# Substitutions in a nanobody against a Streptococcus acyltransferase

The target is a Streptococcus protein annotated as "sortase and related acyltransferase", possibly a single domain of it: MDEFASRIEKTLEKFPYLVAVEEGAFVGYAYASTYYARAAYDWTVELSVYIQQEARGKGIGTLLYNALERELTARGFKNFLACIALPNPASIALHEKRGYEQVAHFKKVGYKFDTWHDIVWLQKSLVGKQNED

The starting binder is a nanobody: QVQLQESGGGLVQAGGSLRLTCALSERIVILNSMGWFRQPPGKEREFVASLTLLIGRTHYTDSVKGRFTISRDNAENTLYLQMNSLKTEDTAVYYCAADLSGGLRSTETVDYWGQGTQVTVSS

Predicted structure:
Amino acid sequence: MDEFASRIEKTLEKFPYLVAVEEGAFVGYAYASTYYARAAYDWTVELSVYIQQEARGKGIGTLLYNALERELTARGFKNFLACIALPNPASIALHEKRGYEQVAHFKKVGYKFDTWHDIVWLQKSLVGKQNED
Amino acid sequence: QVQLQESGGGLVQAGGSLRLTCALSERIVILNSMGWFRQPPGKEREFVASLTLLIGRTHYTDSVKGRFTISRDNAENTLYLQMNSLKTEDTAVYYCAADLSGGLRSTETVDYWGQGTQVTVSS
């Protein structure tokens, strides 16, 4: 148990993780995690963003992504990946507006609530580009 | 912009207790951690305690472990530092701090500072 908690803490200290707080309440969070634990992929991360249902539609996702991408870029990461379970048009629109492109569609790979669901992978790559602020 | 406002400082006898508060004024903020730093007379600002908002993990500098407790009250949107068994060495201006980068442990990682509140521990 202590070693498991230590590994989670160590992982979180390696990557940014951010909390959205609205008038004292946690209404969302965003963080990055390892895409694949081999050295060739050290500059590629998966981003995760969660917003409480009642807090959606207030621009919080944009604030979280702005802060998270800024921190990741400052740390030298070059590929940002998002894994989105379908259907989720709001999440897809958010990512596309931010310059992410769909790069994969996995059919019926998840099972929840007695149904199979697809996932899509979206990617924002900074490889071969100058830093843009 | 994140605005941090400390309160609760003052004069206290050695062995006594004091609770500092830090209020966030913005309706919506994006943060990683909040914490407390202090600046003793004639010394540089130093880390005291931090709280990682996502997982609730706390860290303390060695000289305050077992005596100080950092905590947060969601309903009040307030960070606390409970200081027990105070020593004259705890005399300092105490600053609330917050960051986006994770691991609020040195002044270089701090993104937002409060104005400070004086704590004076008399013998």

Residues are numbered sequentially along each chain, not by an antibody scheme. All structures and binding outcomes here are computed predictions, not measurements.

The site centers on a target strand, Tyr17 to Glu22, which leads into a loop at Glu23 and Gly24. The nanobody's CDR1 lies along it, with Arg27, Val29 and Leu31 making backbone hydrogen bonds to target Glu23, Val21 and Val19. Binder Ile28 and Ile30 reach a target helix bearing Ile60, Leu63 and Leu64. CDR2 meets the target's aromatic Tyr17, Phe26 and Tyr29, while CDR3 touches target Leu18 and Arg75. Each variant is built on and compared with the incumbent, the best design so far.

1. Phenylalanine in place of Leu31, in CDR1, is predicted to diminish binding greatly. Leucine's backbone bonds to target Val19, but the variant cannot be placed reliably on the target. An aromatic ring may be hard to accommodate here. The starting design remains the incumbent.

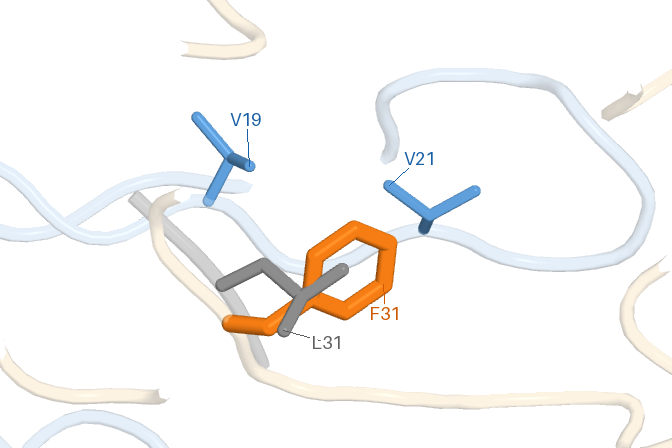
Phenylalanine (orange) in place of Leu31 (gray), with target Val19 and Val21 (blue). In every panel, a dashed line is a polar contact in that particular model; a bond that most other predictions lack is treated as absent in the text.

2. With phenylalanine in place of Arg27, in CDR1, predicted binding diminishes. The backbone bond to target Glu23 survives, but the salt bridge to target Glu22 goes, and neither this residue nor binder Asn77 still rests against Glu23. A flexible, positive side chain probably suits this acidic patch better than a rigid, neutral ring. Arginine stays.

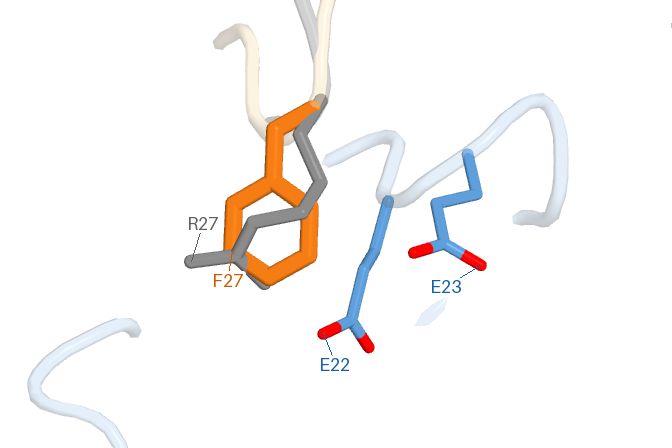
Phenylalanine in place of Arg27, with target Glu22 and Glu23.

3. Leucine in place of Ile28, in CDR1, leaves predicted binding about the same. Both isomers lie against target Glu22 and Ile60. Leucine also reaches target Leu63, and binder Leu54 picks up target Phe4, so extra contacts need not mean a better design. The incumbent keeps isoleucine.

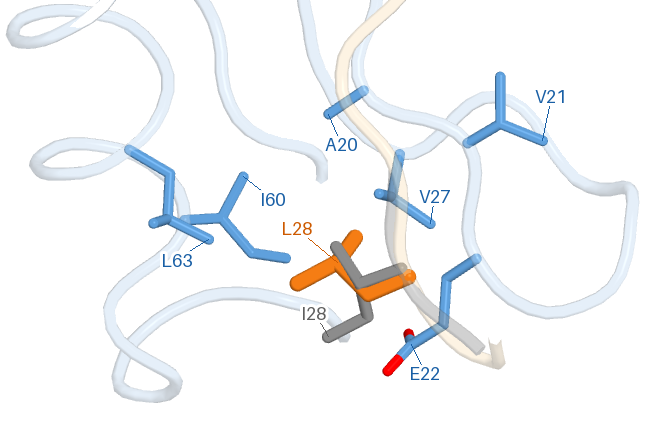
Leucine in place of Ile28, with target residues including Glu22, Ile60 and Leu63.

4. Tryptophan in place of Leu31 is predicted to diminish binding sharply. The backbone bond to target Val19 persists, and other binder residues even gain contacts with target Ala5, Leu63 and Ala67, so the contacts do not explain the loss. Taken with phenylalanine, the result suggests that aromatic bulk fits poorly at this position. Leucine stays.

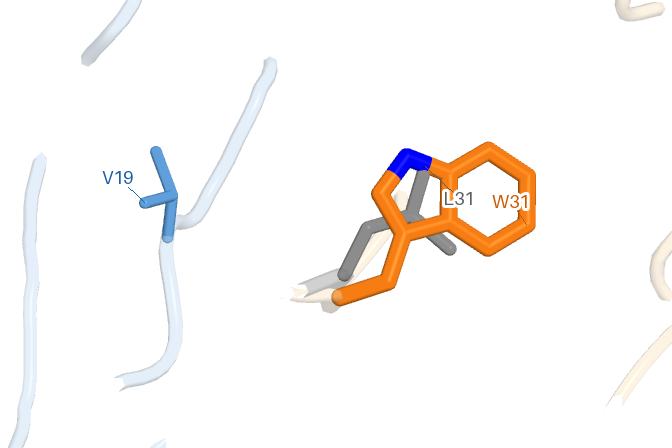
Tryptophan in place of Leu31, with target Val19.

5. Arginine in place of Gly103, in CDR3, is predicted to boost binding. Glycine has no lasting contact with the target, whereas arginine donates a hydrogen bond to the backbone of target Glu13. A long side chain with a polar tip plausibly spans a gap that glycine cannot. This variant becomes the incumbent.

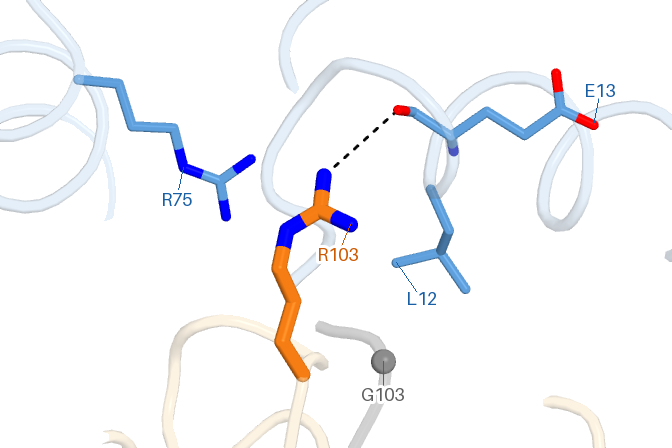
Arginine in place of Gly103, with target Leu12, Glu13 and Arg75.

6. Isoleucine in place of Arg27, with phenylalanine in place of both Ile30 and Leu31, greatly diminishes predicted binding. In the incumbent, Arg27 pairs with target Glu22 and Glu23, Ile30 nestles among target Leu18, Ala20, Leu63 and Leu64, and Leu31 bonds to the target strand. The variant yields no trustworthy arrangement and is dropped. Phe31 was damaging alone, so the other two substitutions cannot be judged.

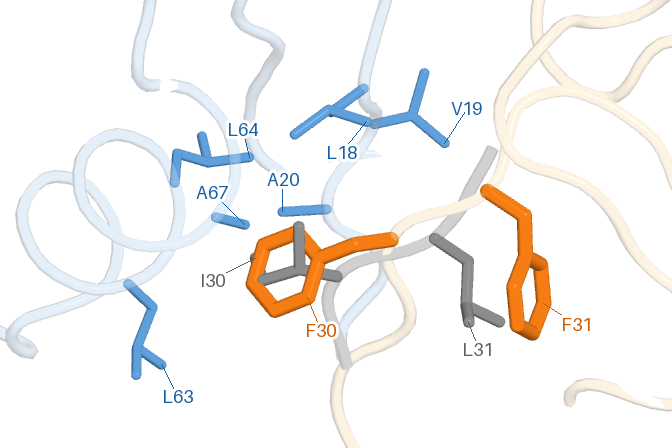
Phenylalanine in place of Ile30 and Leu31, with target Leu18, Val19, Ala20, Leu63, Leu64 and Ala67.

7. Lysine in place of Arg27 makes little difference to predicted binding. Lysine keeps the backbone bond and close contact with target Glu23 but loses both salt bridges. A potentially repulsive approach to target Lys58 also disappears, and binder Leu54 gains target Val19. Either the bridges contribute little or these changes offset them. Arginine is retained.

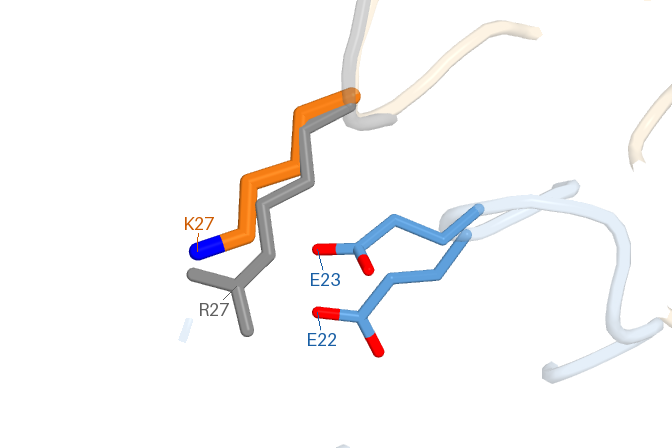
Lysine in place of Arg27, with target Glu22 and Glu23.

8. Histidine in place of Leu54, lysine in place of Arg103 and alanine in place of Val110 are together predicted to boost binding. In CDR2, histidine keeps leucine's contacts with target Phe4, Tyr17 and Phe26, trades Ile8 for Val19 and Tyr29, and adds a hydrogen bond to Tyr17. In CDR3, Lys103 gives up arginine's hydrogen bond and only grazes target Leu12 and Glu13, while position 110 makes no lasting contact either way. Binder Ile30 also gains target Ala67. A polar ring among aromatic residues is an appealing explanation, but no variant isolates it. All three substitutions enter the incumbent.

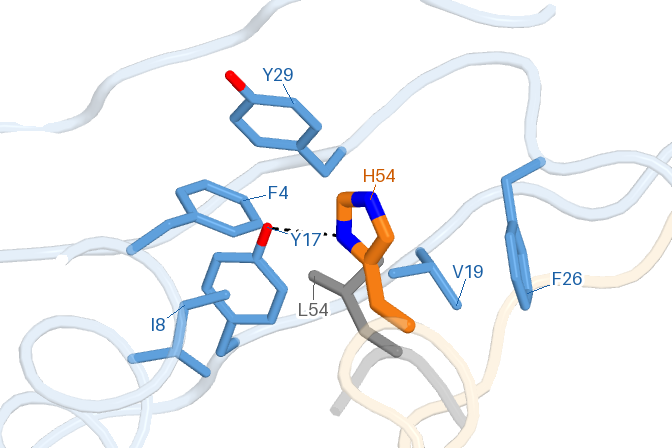
Histidine in place of Leu54, with target Phe4, Ile8, Tyr17, Val19, Phe26 and Tyr29.

9. Lysine in place of Arg27, now on the new incumbent, again leaves predicted binding essentially unchanged. The salt bridge to target Glu23 is lost, while the backbone bond and packing there remain. This strengthens the inference that a salt bridge is dispensable at this position. The incumbent stands.

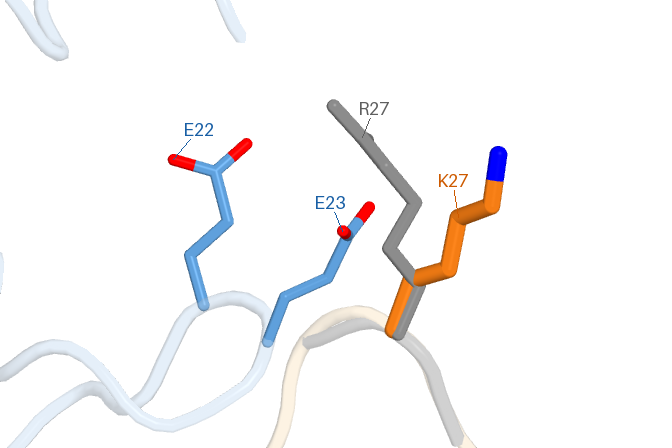
Lysine in place of Arg27, beside target Glu22 and Glu23.

10. Tyrosine in place of Arg27, asparagine in place of Val29 and alanine in place of Gly102 are predicted to diminish binding severely. Arg27 and Val29 hold CDR1 against target Glu23 and Val21, and Gly102 in CDR3 skims target Leu12. The variant's position is too uncertain to read contacts from. A polar amide may be a poor partner for target Val21, though any of the three could be responsible. None is kept.

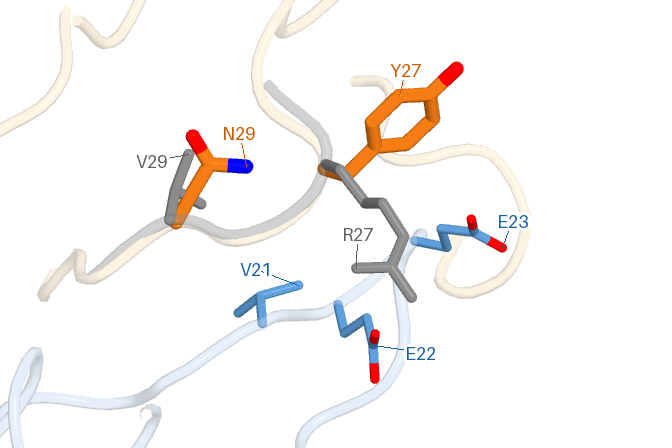
Tyrosine in place of Arg27 and asparagine in place of Val29, with target Val21, Glu22 and Glu23.

11. With methionine in place of His54, phenylalanine in place of Ile55 and arginine in place of Leu100, predicted binding diminishes greatly. Methionine loses histidine's hydrogen bond and broad aromatic packing, merely brushing target Tyr17 and Val19. Phe55 keeps target Ile8 but loses Ala5 and Glu9. Arg100 exchanges packing against target Leu18 and Glu71 for a salt bridge to Glu71, close to the like-charged target Arg70. Binder Val29, Ile30 and Leu53 lose contacts too. The cost probably reflects this widespread loosening, which cannot be assigned to one substitution, and the variant is discarded.

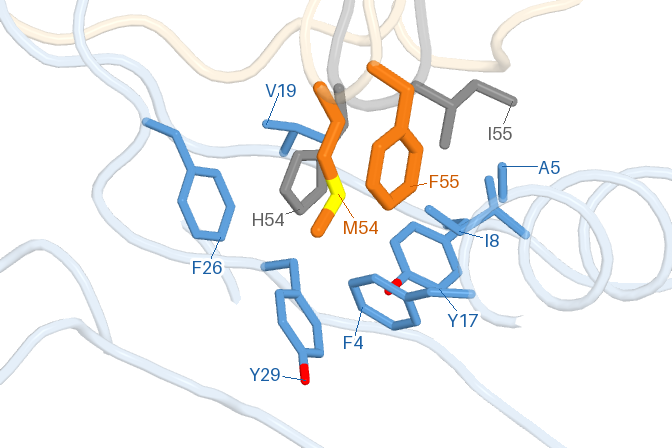
Methionine in place of His54 and phenylalanine in place of Ile55, with target Phe4, Ala5, Ile8, Tyr17, Val19, Phe26 and Tyr29.

12. Phenylalanine in place of Gly102 is predicted to diminish binding steeply. Glycine makes only glancing contact with target Leu12, and no dependable complex emerges once it is replaced. CDR3 may lack room for a ring here, or may need a backbone shape that glycine readily adopts. Glycine stays.

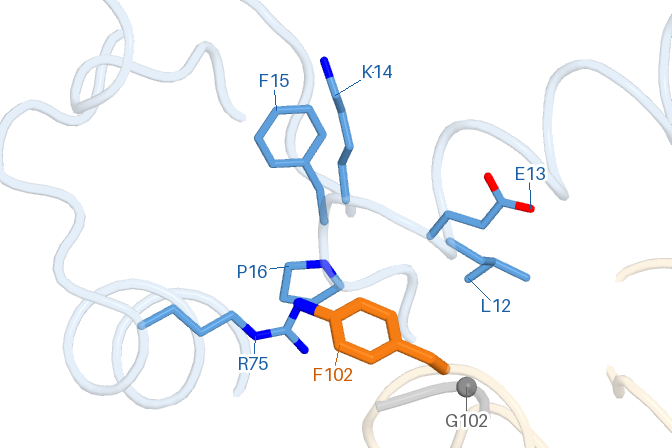
Phenylalanine in place of Gly102, with target Leu12 to Pro16 and Arg75.

13. Leucine in place of Val29, in CDR1, diminishes predicted binding by a wide margin. The backbone bond to target Val21 holds, but the packing against that residue disappears even though leucine is larger. Valine's compact shape, branched next to the backbone, probably fits this strand pairing better. Valine is kept.

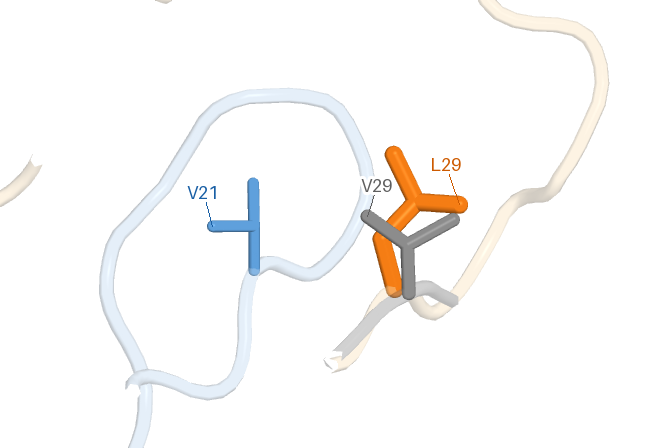
Leucine in place of Val29, with target Val21.

14. Isoleucine in place of Thr52, in CDR2, is predicted to boost binding. Threonine has no persistent target contact, and isoleucine only lightly meets target Leu12, but binder Ile55 now reaches target Phe4. The benefit may be indirect, with the more hydrophobic residue settling CDR2 against the target's first helix. This variant becomes the incumbent.

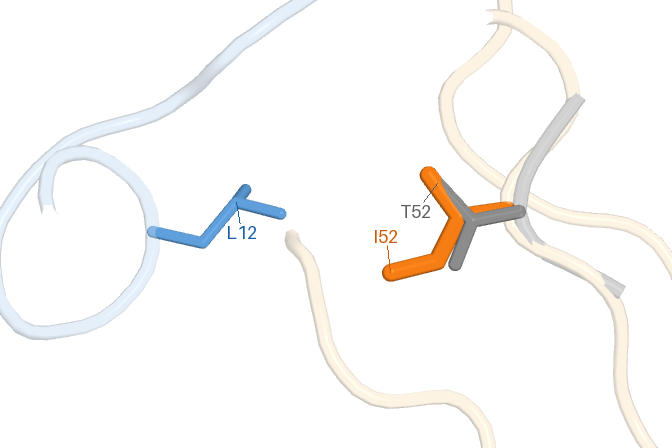
Isoleucine in place of Thr52, with target Leu12.

15. Proline in place of Val29 is predicted to diminish binding. It retains a backbone bond and packing with target Val21. However, target Glu23 loses its backbone bond to binder Arg27 and its packing with both Arg27 and Asn77. Proline's constrained ring may redirect the neighboring part of CDR1, and the substitution is not carried forward.

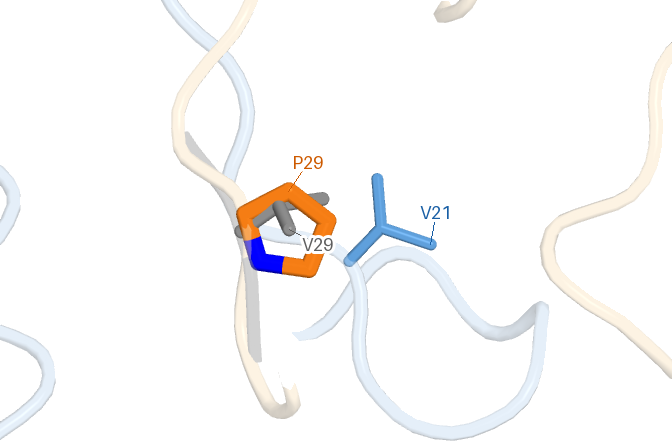
Proline in place of Val29, with target Val21.

The best design overall is variant 14, which carries Ile52, His54, Lys103 and Ala110 and is predicted to bind far better than the starting nanobody.

Its sequence is: QVQLQESGGGLVQAGGSLRLTCALSERIVILNSMGWFRQPPGKEREFVASLILHIGRTHYTDSVKGRFTISRDNAENTLYLQMNSLKTEDTAVYYCAADLSGKLRSTETADYWGQGTQVTVSS

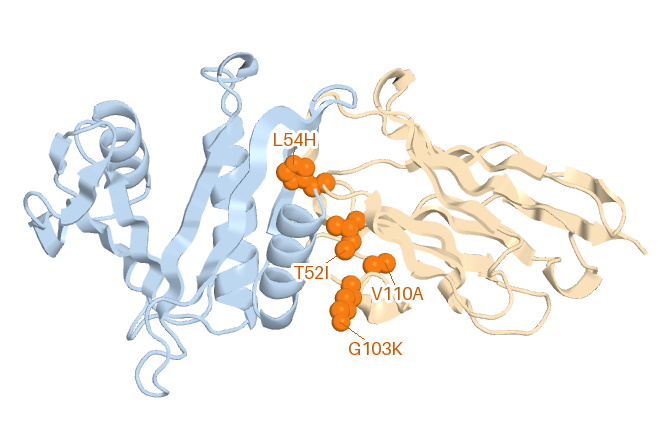
The final complex, with the target pale blue, the binder pale orange and the side chains that differ from the start as orange spheres.

Against this target, the predictions favor a CDR1 that pairs its backbone with target Val19, Val21 and Glu23 and carries aliphatic side chains: isoleucine or leucine at 28, valine at 29, isoleucine at 30 and leucine at 31. Position 27 accepts arginine or lysine, with or without a salt bridge.

In CDR2, they favor isoleucine at 52 and a histidine at 54 that sits among the target's aromatic rings and bonds to its Tyr17, flanked by hydrophobic Leu53 and Ile55. In CDR3, the favored design has Leu100, Gly102 and a long, positive residue at 103. The evidence for positions 30, 54, 55, 100 and 110 comes only from combined substitutions. Binder Asn32, Leu53, Arg57, Arg72 and Asn77 also support the modelled interface, but are never varied.

The changes to avoid, by these predictions, are aromatic rings at binder positions 27, 31 and 102, and leucine or proline at 29.